Biochemist: The target is a PqqD family protein: MVSDPATIYPIRSEHVTWKALDGESVLLHLETGVYFSLNETGTAAWELFDGATPLAAVGEAICARFNVSAEQVRQDLFELTQTLQEEGLVEIHEDPATPPGTDRS

The starting nanobody is: QVQLQESGGGLVQPGGSLRLSCAASGFTSGIASMSWVRQAPGEGREWVSSISVKSGKTYYDDSVKGRFTIARDNVKNTLYLLMDSLKSDDTAVYYCTTSTETPTGMSRFDVWGQGTQVTVSS

Structure prediction before any mutation:
Amino acid sequence: MVSDPATIYPIRSEHVTWKALDGESVLLHLETGVYFSLNETGTAAWELFDGATPLAAVGEAICARFNVSAEQVRQDLFELTQTLQEEGLVEIHEDPATPPGTDRS
Amino acid sequence: QVQLQESGGGLVQPGGSLRLSCAASGFTSGIASMSWVRQAPGEGREWVSSISVKSGKTYYDDSVKGRFTIARDNVKNTLYLLMDSLKSDDTAVYYCTTSTETPTGMSRFDVWGQGTQVTVSS
């Protein structure tokens, strides 16, 4: 998908459970049973995929946190998001969602 | 292609200890992480512990923290799981699995061993 990152809003799938592991993460797709892992930058992006943060803003947050070039982040983040969508781990929306209230308790 | 072989399982009494090993052979370059996943009869797979090859950081499911220790021999690409204070709930087949490095920062757990049985019973 070649879309403007300011206009797309990734959201984590409700069919995925995950655990944060000191800056990295392990993901399980509950319907397929397939496990995945994300490194530190992928986890930081994943945590921001709330449906209300455009991909461009996610990229800016990654640049600020990890001291990497904006162009490299833009390319890598777009590829990551596409791969996550193909595996059913995120959905891509073109309008911002109302930020979800996360009820973990 | 990387190949994984687990060993060290067995029958043990509650409160006992075991050490599991997982030897990695073949093309071992590009491994991002090594992990233990277990499966009890009639249940789905449950992630237990992981170690990052690059950073050496270790991670544990809450159910095993303080009882299990994951370690890796960097020279031999051998993964260990030291299991102490074993409980009947730990009875399962324990699998070793690896993920590979990718430029995107996401890895899929594609390579699995055959598993080794751990049985904890009185």

Structural biologist: Every structure and every shift in binding here is a computational prediction, not a measurement.

Biochemist: Numbering sequentially along each chain, Ser107 in the nanobody's CDR3 makes a backbone-to-backbone hydrogen bond with target Ser37. Is Ser107Asp a gain, a loss or neutral for binding?

Structural biologist: Neutral, as predicted, so the starting design remains the parent sequence. Aspartate keeps the bond, which uses only main-chain atoms.

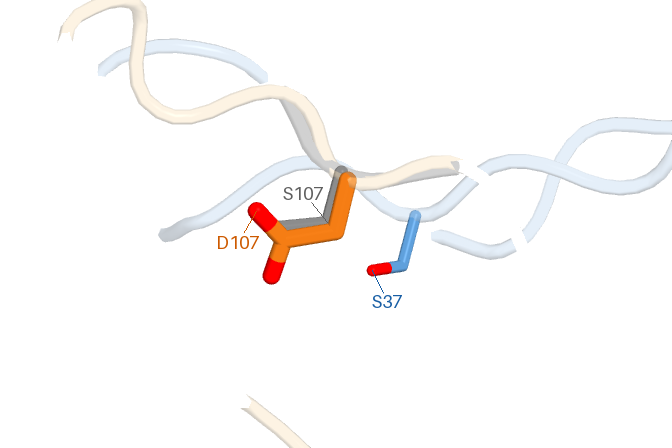
Ser107Asp beside target Ser37, with the old side chain gray, the new one orange and the target blue. These views use one predicted model apiece and draw its polar contacts as dashes; the discussion ignores those that don't recur across predictions.

Biochemist: Is binding preserved with Ser107Thr, opposite the same Ser37?

Structural biologist: No, predicted binding is reduced, and the nanobody cannot be placed reliably. Threonine branches right beside the backbone, which may disturb the pairing.

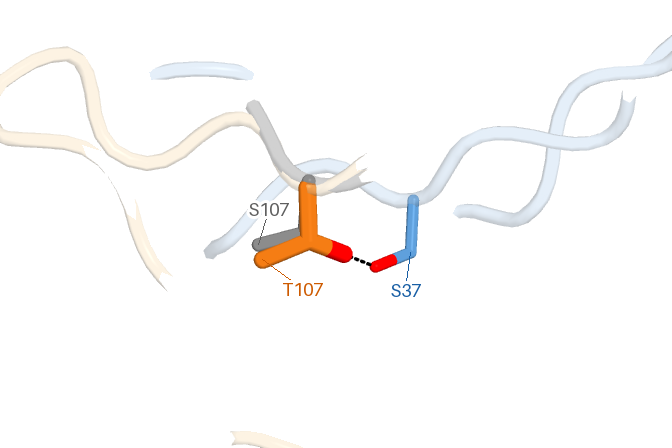
Ser107Thr with target Ser37.

Biochemist: Tyr59 in CDR2 rests against target Leu21 and Asp22. If I drop Tyr59Met from the panel, do I miss a better binder?

Structural biologist: No, it is expected to bind about the same. Methionine touches target Leu21, Glu24 and Val26, but the nanobody's Lys57 loses its salt bridge to Asp22. Those effects may cancel, and Tyr59 stays.

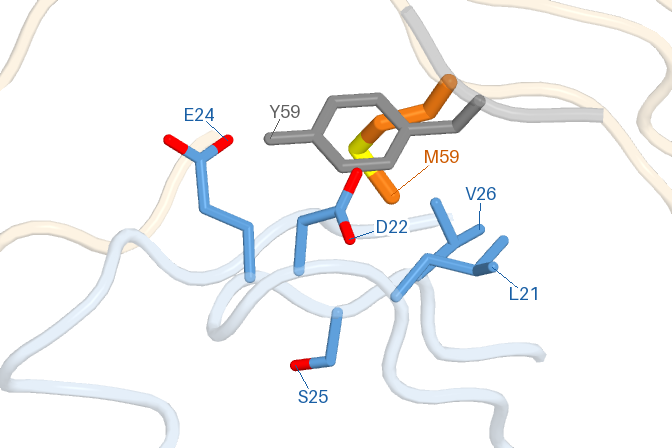
Tyr59Met among target Leu21, Asp22, Glu24 and Val26.

Biochemist: Back at the serine paired with target Ser37, does Ser107Val hold on more tightly?

Structural biologist: Seemingly not; its modelled grip loosens sharply, with no dependable binding geometry. Valine has threonine's branching without its hydroxyl, so losing polarity may add to the cost.

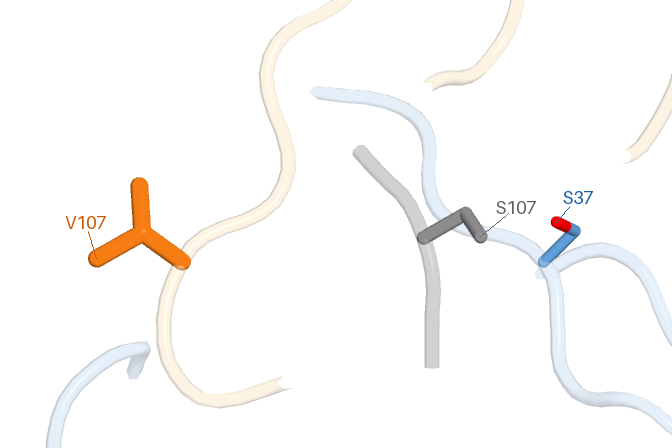
Ser107Val laid onto the parent's pose, beside target Ser37.

Biochemist: Arg108 in CDR3 lies against target Val34 and Phe36 and forms a salt bridge with Glu87. How would you label Arg108His?

Structural biologist: A large predicted loss, leaving the complex uncertain. Perhaps a rigid ring fits poorly where arginine's flexible chain lies.

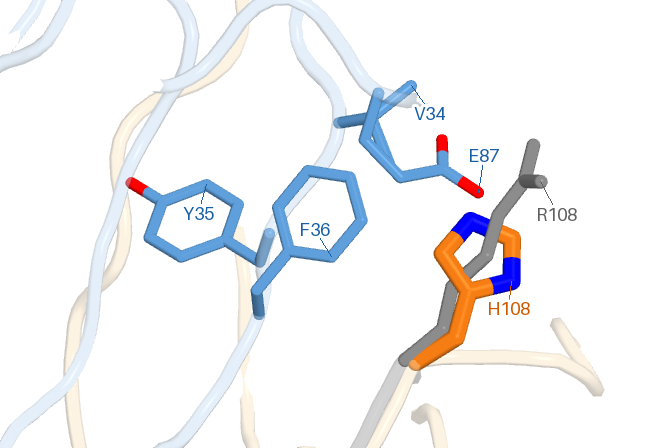
Arg108His near target Val34, Phe36 and Glu87.

Biochemist: Phe109 in CDR3 pairs its backbone with target Tyr35 and presses against Tyr35 and Ser37. Does binding survive Phe109Leu?

Structural biologist: It is predicted to weaken, and no convincing arrangement emerges. Leucine is still hydrophobic, so the broad, flat ring may be what matters.

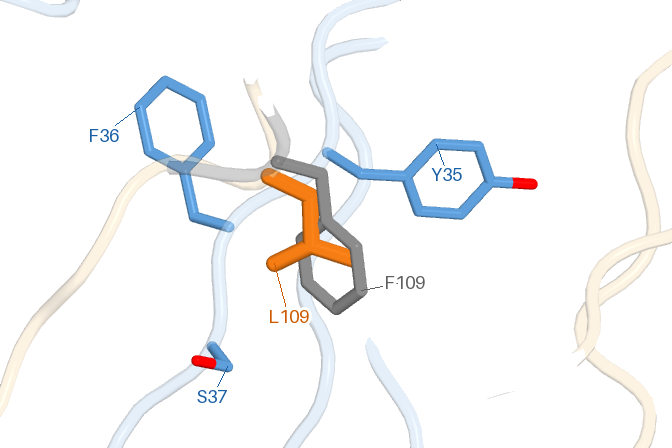
Phe109Leu with target Tyr35, Phe36 and Ser37.

Biochemist: Ser107Met also replaces the partner of target Ser37. Would skipping this candidate mean missing a better binder?

Structural biologist: No, drop it; computed binding falls steeply, and its placement is unclear. Methionine is unbranched, so branching cannot be the whole story. The position seems to prefer compact, polar residues.

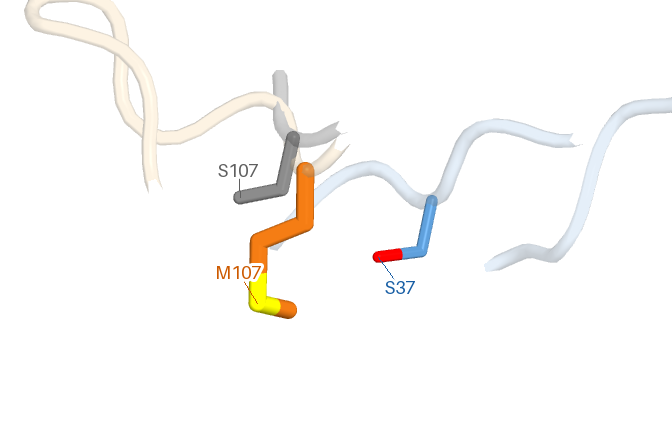
Ser107Met opposite target Ser37.

Biochemist: Does Arg108Thr, replacing the arginine that meets target Val34, Phe36 and Glu87, tighten the hold?

Structural biologist: Apparently not; the predicted hold is much looser, with no trustworthy contacts to inspect. A short, polar side chain may cover that hydrophobic surface poorly.

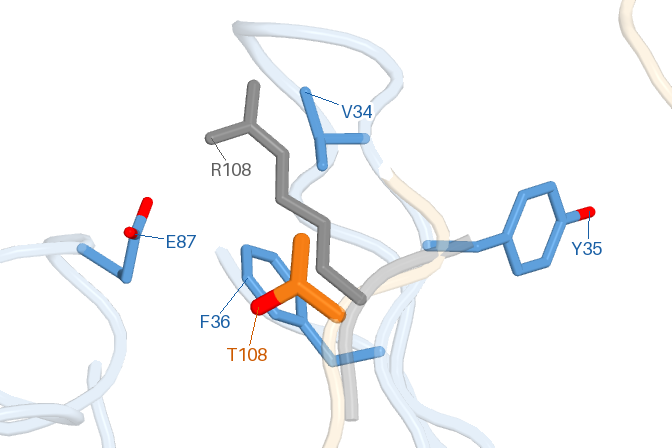
Arg108Thr with target Val34, Phe36 and Glu87.

Biochemist: Thr104 in CDR3 sits against Glu79 and Leu80 on a target helix. Is Thr104Leu a gain, a loss or neutral?

Structural biologist: A predicted loss. The nanobody's position becomes uncertain, possibly because leucine is too bulky beside the helix.

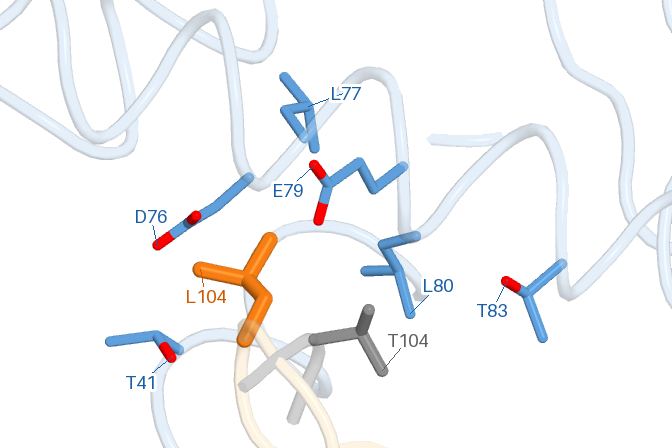
Thr104Leu near target Asp76, Glu79, Leu80 and Thr83.

Biochemist: Is binding preserved when Arg108Ile replaces the side chain touching target Val34, Phe36 and Glu87?

Structural biologist: Yes, essentially preserved in the prediction, though the parent sequence keeps arginine. Isoleucine retains only the Phe36 contact. That suggests the salt bridge is dispensable and aliphatic contact with Phe36 counts for more.

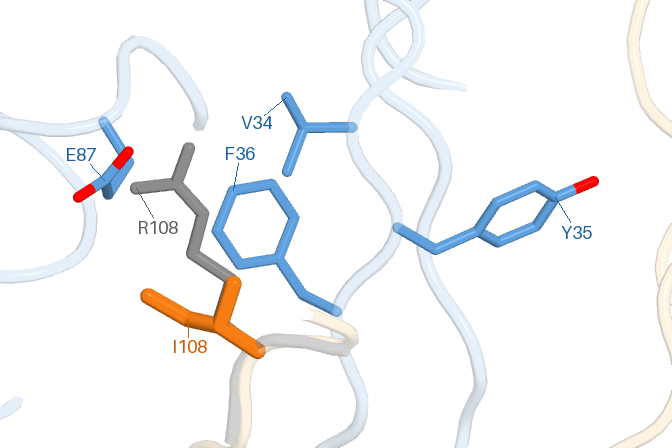
Arg108Ile beside target Val34, Phe36 and Glu87.

Biochemist: Thr104Gly removes the side chain lying against target Glu79 and Leu80. Do I lose a better binder by leaving it out?

Structural biologist: No, computed binding is about the same. Glycine only grazes target Asp76, Glu79 and Leu80, so threonine's contacts probably contribute little.

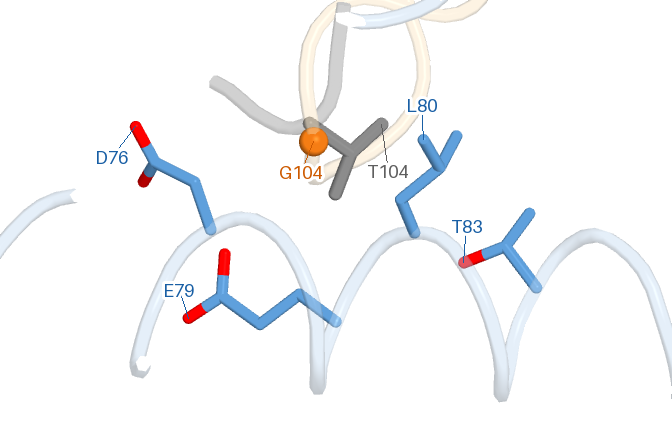
Thr104Gly with target Asp76, Glu79 and Leu80.

Biochemist: Met106 in CDR3 nestles among target Phe36, Leu38, Thr83 and Leu84. Does Met106Ser grip more tightly?

Structural biologist: Seemingly not; modelled binding is far weaker, without a well-defined complex. Small, polar serine presumably leaves this largely hydrophobic pocket between strand and helix unfilled.

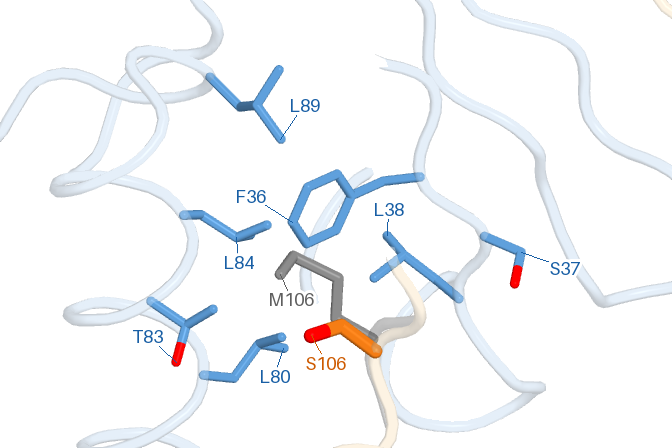
Met106Ser among target Phe36, Leu38, Thr83 and Leu84.

Biochemist: Ala32 in CDR1 makes no consistent contact with the target. What label does Ala32Tyr get?

Structural biologist: A predicted gain. Tyrosine hydrogen-bonds to Glu24 on a target strand, apparently spanning a gap that alanine cannot. This candidate becomes the parent sequence.

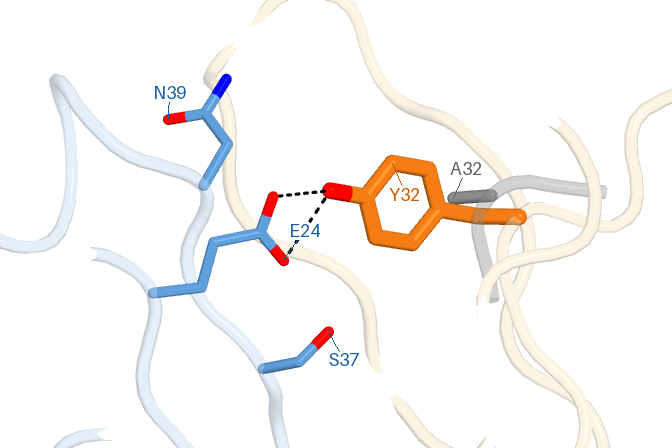
Ala32Tyr with target Glu24, Ser37 and Asn39.

Biochemist: Ser52 in CDR2 also lacks a regular partner on the target. Is binding preserved on adding Ser52Arg?

Structural biologist: Preserved and improved, according to the prediction. Arginine forms a salt bridge with target Glu24, and its reach and positive charge probably explain the benefit. The parent sequence now carries Ala32Tyr/Ser52Arg.

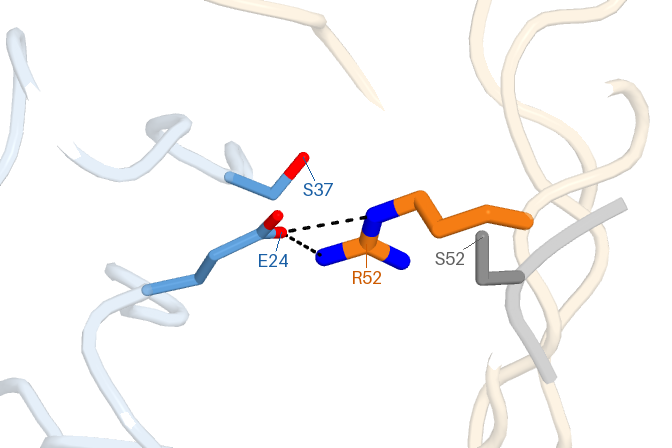
Ser52Arg near target Glu24 and Ser37.

Biochemist: In this parent, Arg108 touches target Val34 and Phe36 without the salt bridge. Would dropping Arg108Tyr cost me a better binder?

Structural biologist: No, drop it; predicted binding declines greatly. Tyrosine touches target Phe36 and Glu87 and hydrogen-bonds to the latter, but leaves Val34. Elsewhere, the nanobody's Trp47 gains contact with target Lys19, while its Tyr59 loses contact with target Glu24. These contacts don't explain so large a decline, although histidine also hints that rings fit badly here.

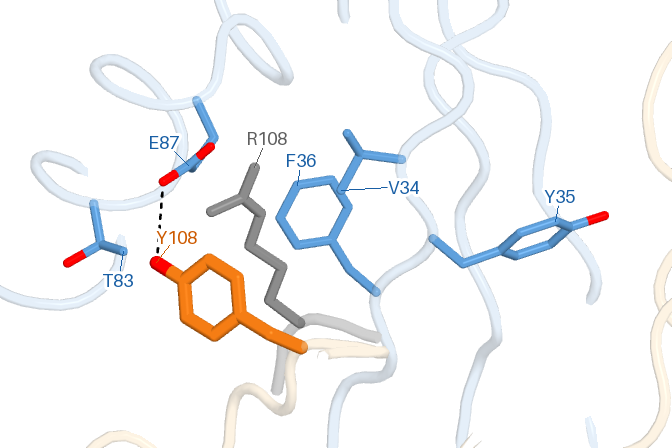
Arg108Tyr among target Val34, Phe36 and Glu87.

Biochemist: Does Thr104Ser, trimming the residue against target Glu79 and Leu80, give a firmer hold?

Structural biologist: Seemingly not; the modelled grip stays similar, and threonine remains. Serine touches only Leu80, and the nanobody's Tyr59 loses its contact with target Glu24. As with glycine, a smaller residue appears sufficient.

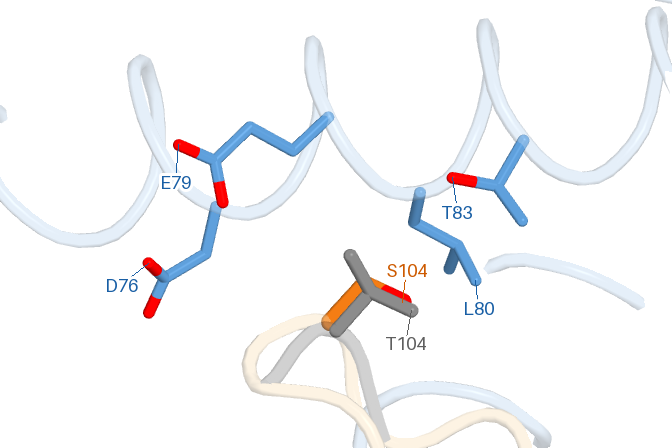
Thr104Ser beside target Glu79 and Leu80.

Biochemist: Met106Leu changes the residue in the pocket of target Phe36, Leu38, Thr83 and Leu84. Gain, loss or neutral?

Structural biologist: A large predicted gain, and the change joins the parent sequence. Leucine keeps those contacts and adds target Leu89, so its branched shape may fill the pocket better. Elsewhere on the nanobody, Tyr32 recovers its hydrogen bond to target Glu24, which is not steady in the previous parent, and Lys57 settles against target Asp22. Its Tyr59 and Trp112 lose contact with target Glu24 and Tyr35, respectively.

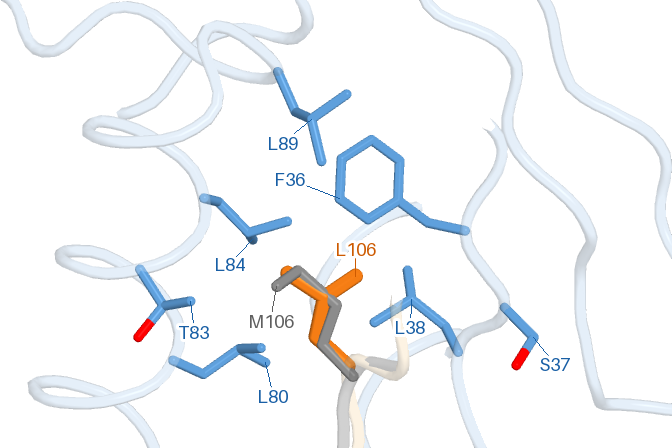
Met106Leu among target Phe36, Leu38, Thr83, Leu84 and Leu89.

Biochemist: The nanobody's Phe109 now lies against target Tyr35 and Phe36, still pairing its backbone with Tyr35. Is binding preserved with Phe109Arg?

Structural biologist: No, it is predicted to be greatly reduced, and no reliable complex emerges. A flexible, charged side chain is probably a poor substitute for a ring against these aromatic residues. Phenylalanine stays.

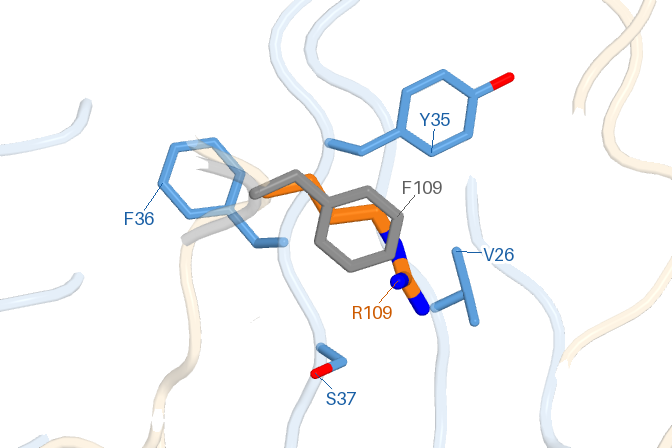
Phe109Arg with target Val26, Tyr35, Phe36 and Ser37.

Biochemist: Which candidate ranks highest overall?

Structural biologist: Ala32Tyr/Ser52Arg/Met106Leu, which has a confidently modelled interface and is predicted to bind far better than the starting nanobody. Its sequence is: QVQLQESGGGLVQPGGSLRLSCAASGFTSGIYSMSWVRQAPGEGREWVSSIRVKSGKTYYDDSVKGRFTIARDNVKNTLYLLMDSLKSDDTAVYYCTTSTETPTGLSRFDVWGQGTQVTVSS

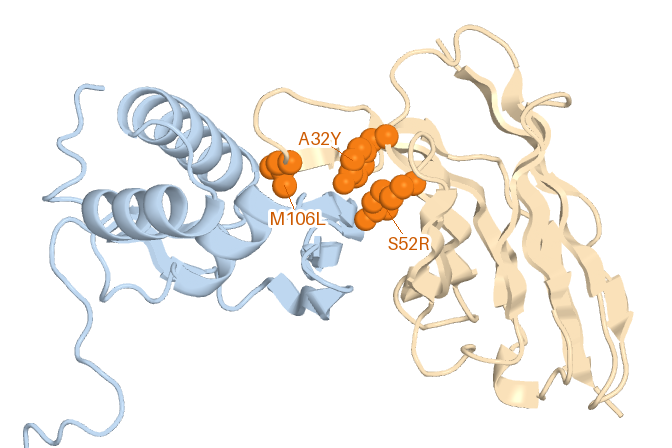
The whole complex, with the target pale blue, the nanobody pale orange and the Ala32Tyr/Ser52Arg/Met106Leu side chains as orange spheres.

Biochemist: So what does this target want from a binder?

Structural biologist: The predictions favor a CDR3 that runs along a target strand, with Gly105, Ser107 and Phe109 making backbone hydrogen bonds to target Asn39, Ser37 and Tyr35. On that loop, they favor leucine at 106 for the hydrophobic pocket and phenylalanine at 109. Position 107 suits compact, polar serine or aspartate, 108 accepts arginine or isoleucine against target Phe36, and 104 does best kept small.

Outside CDR3, they favor long hydrogen-bond donors that reach target Glu24, namely Tyr32 and Arg52. The nanobody's Lys57 and Asp61 pair with target Asp22 and Lys19, and its framework Trp47 covers target Leu21, Val26 and Tyr35, though no candidate tests those positions. Position 59 accepts tyrosine or methionine against target Leu21.

They disfavor leucine at 104, serine at 106, beta-branched or hydrophobic residues at 107, histidine, tyrosine or threonine at 108, and trading the ring at 109 for leucine or arginine.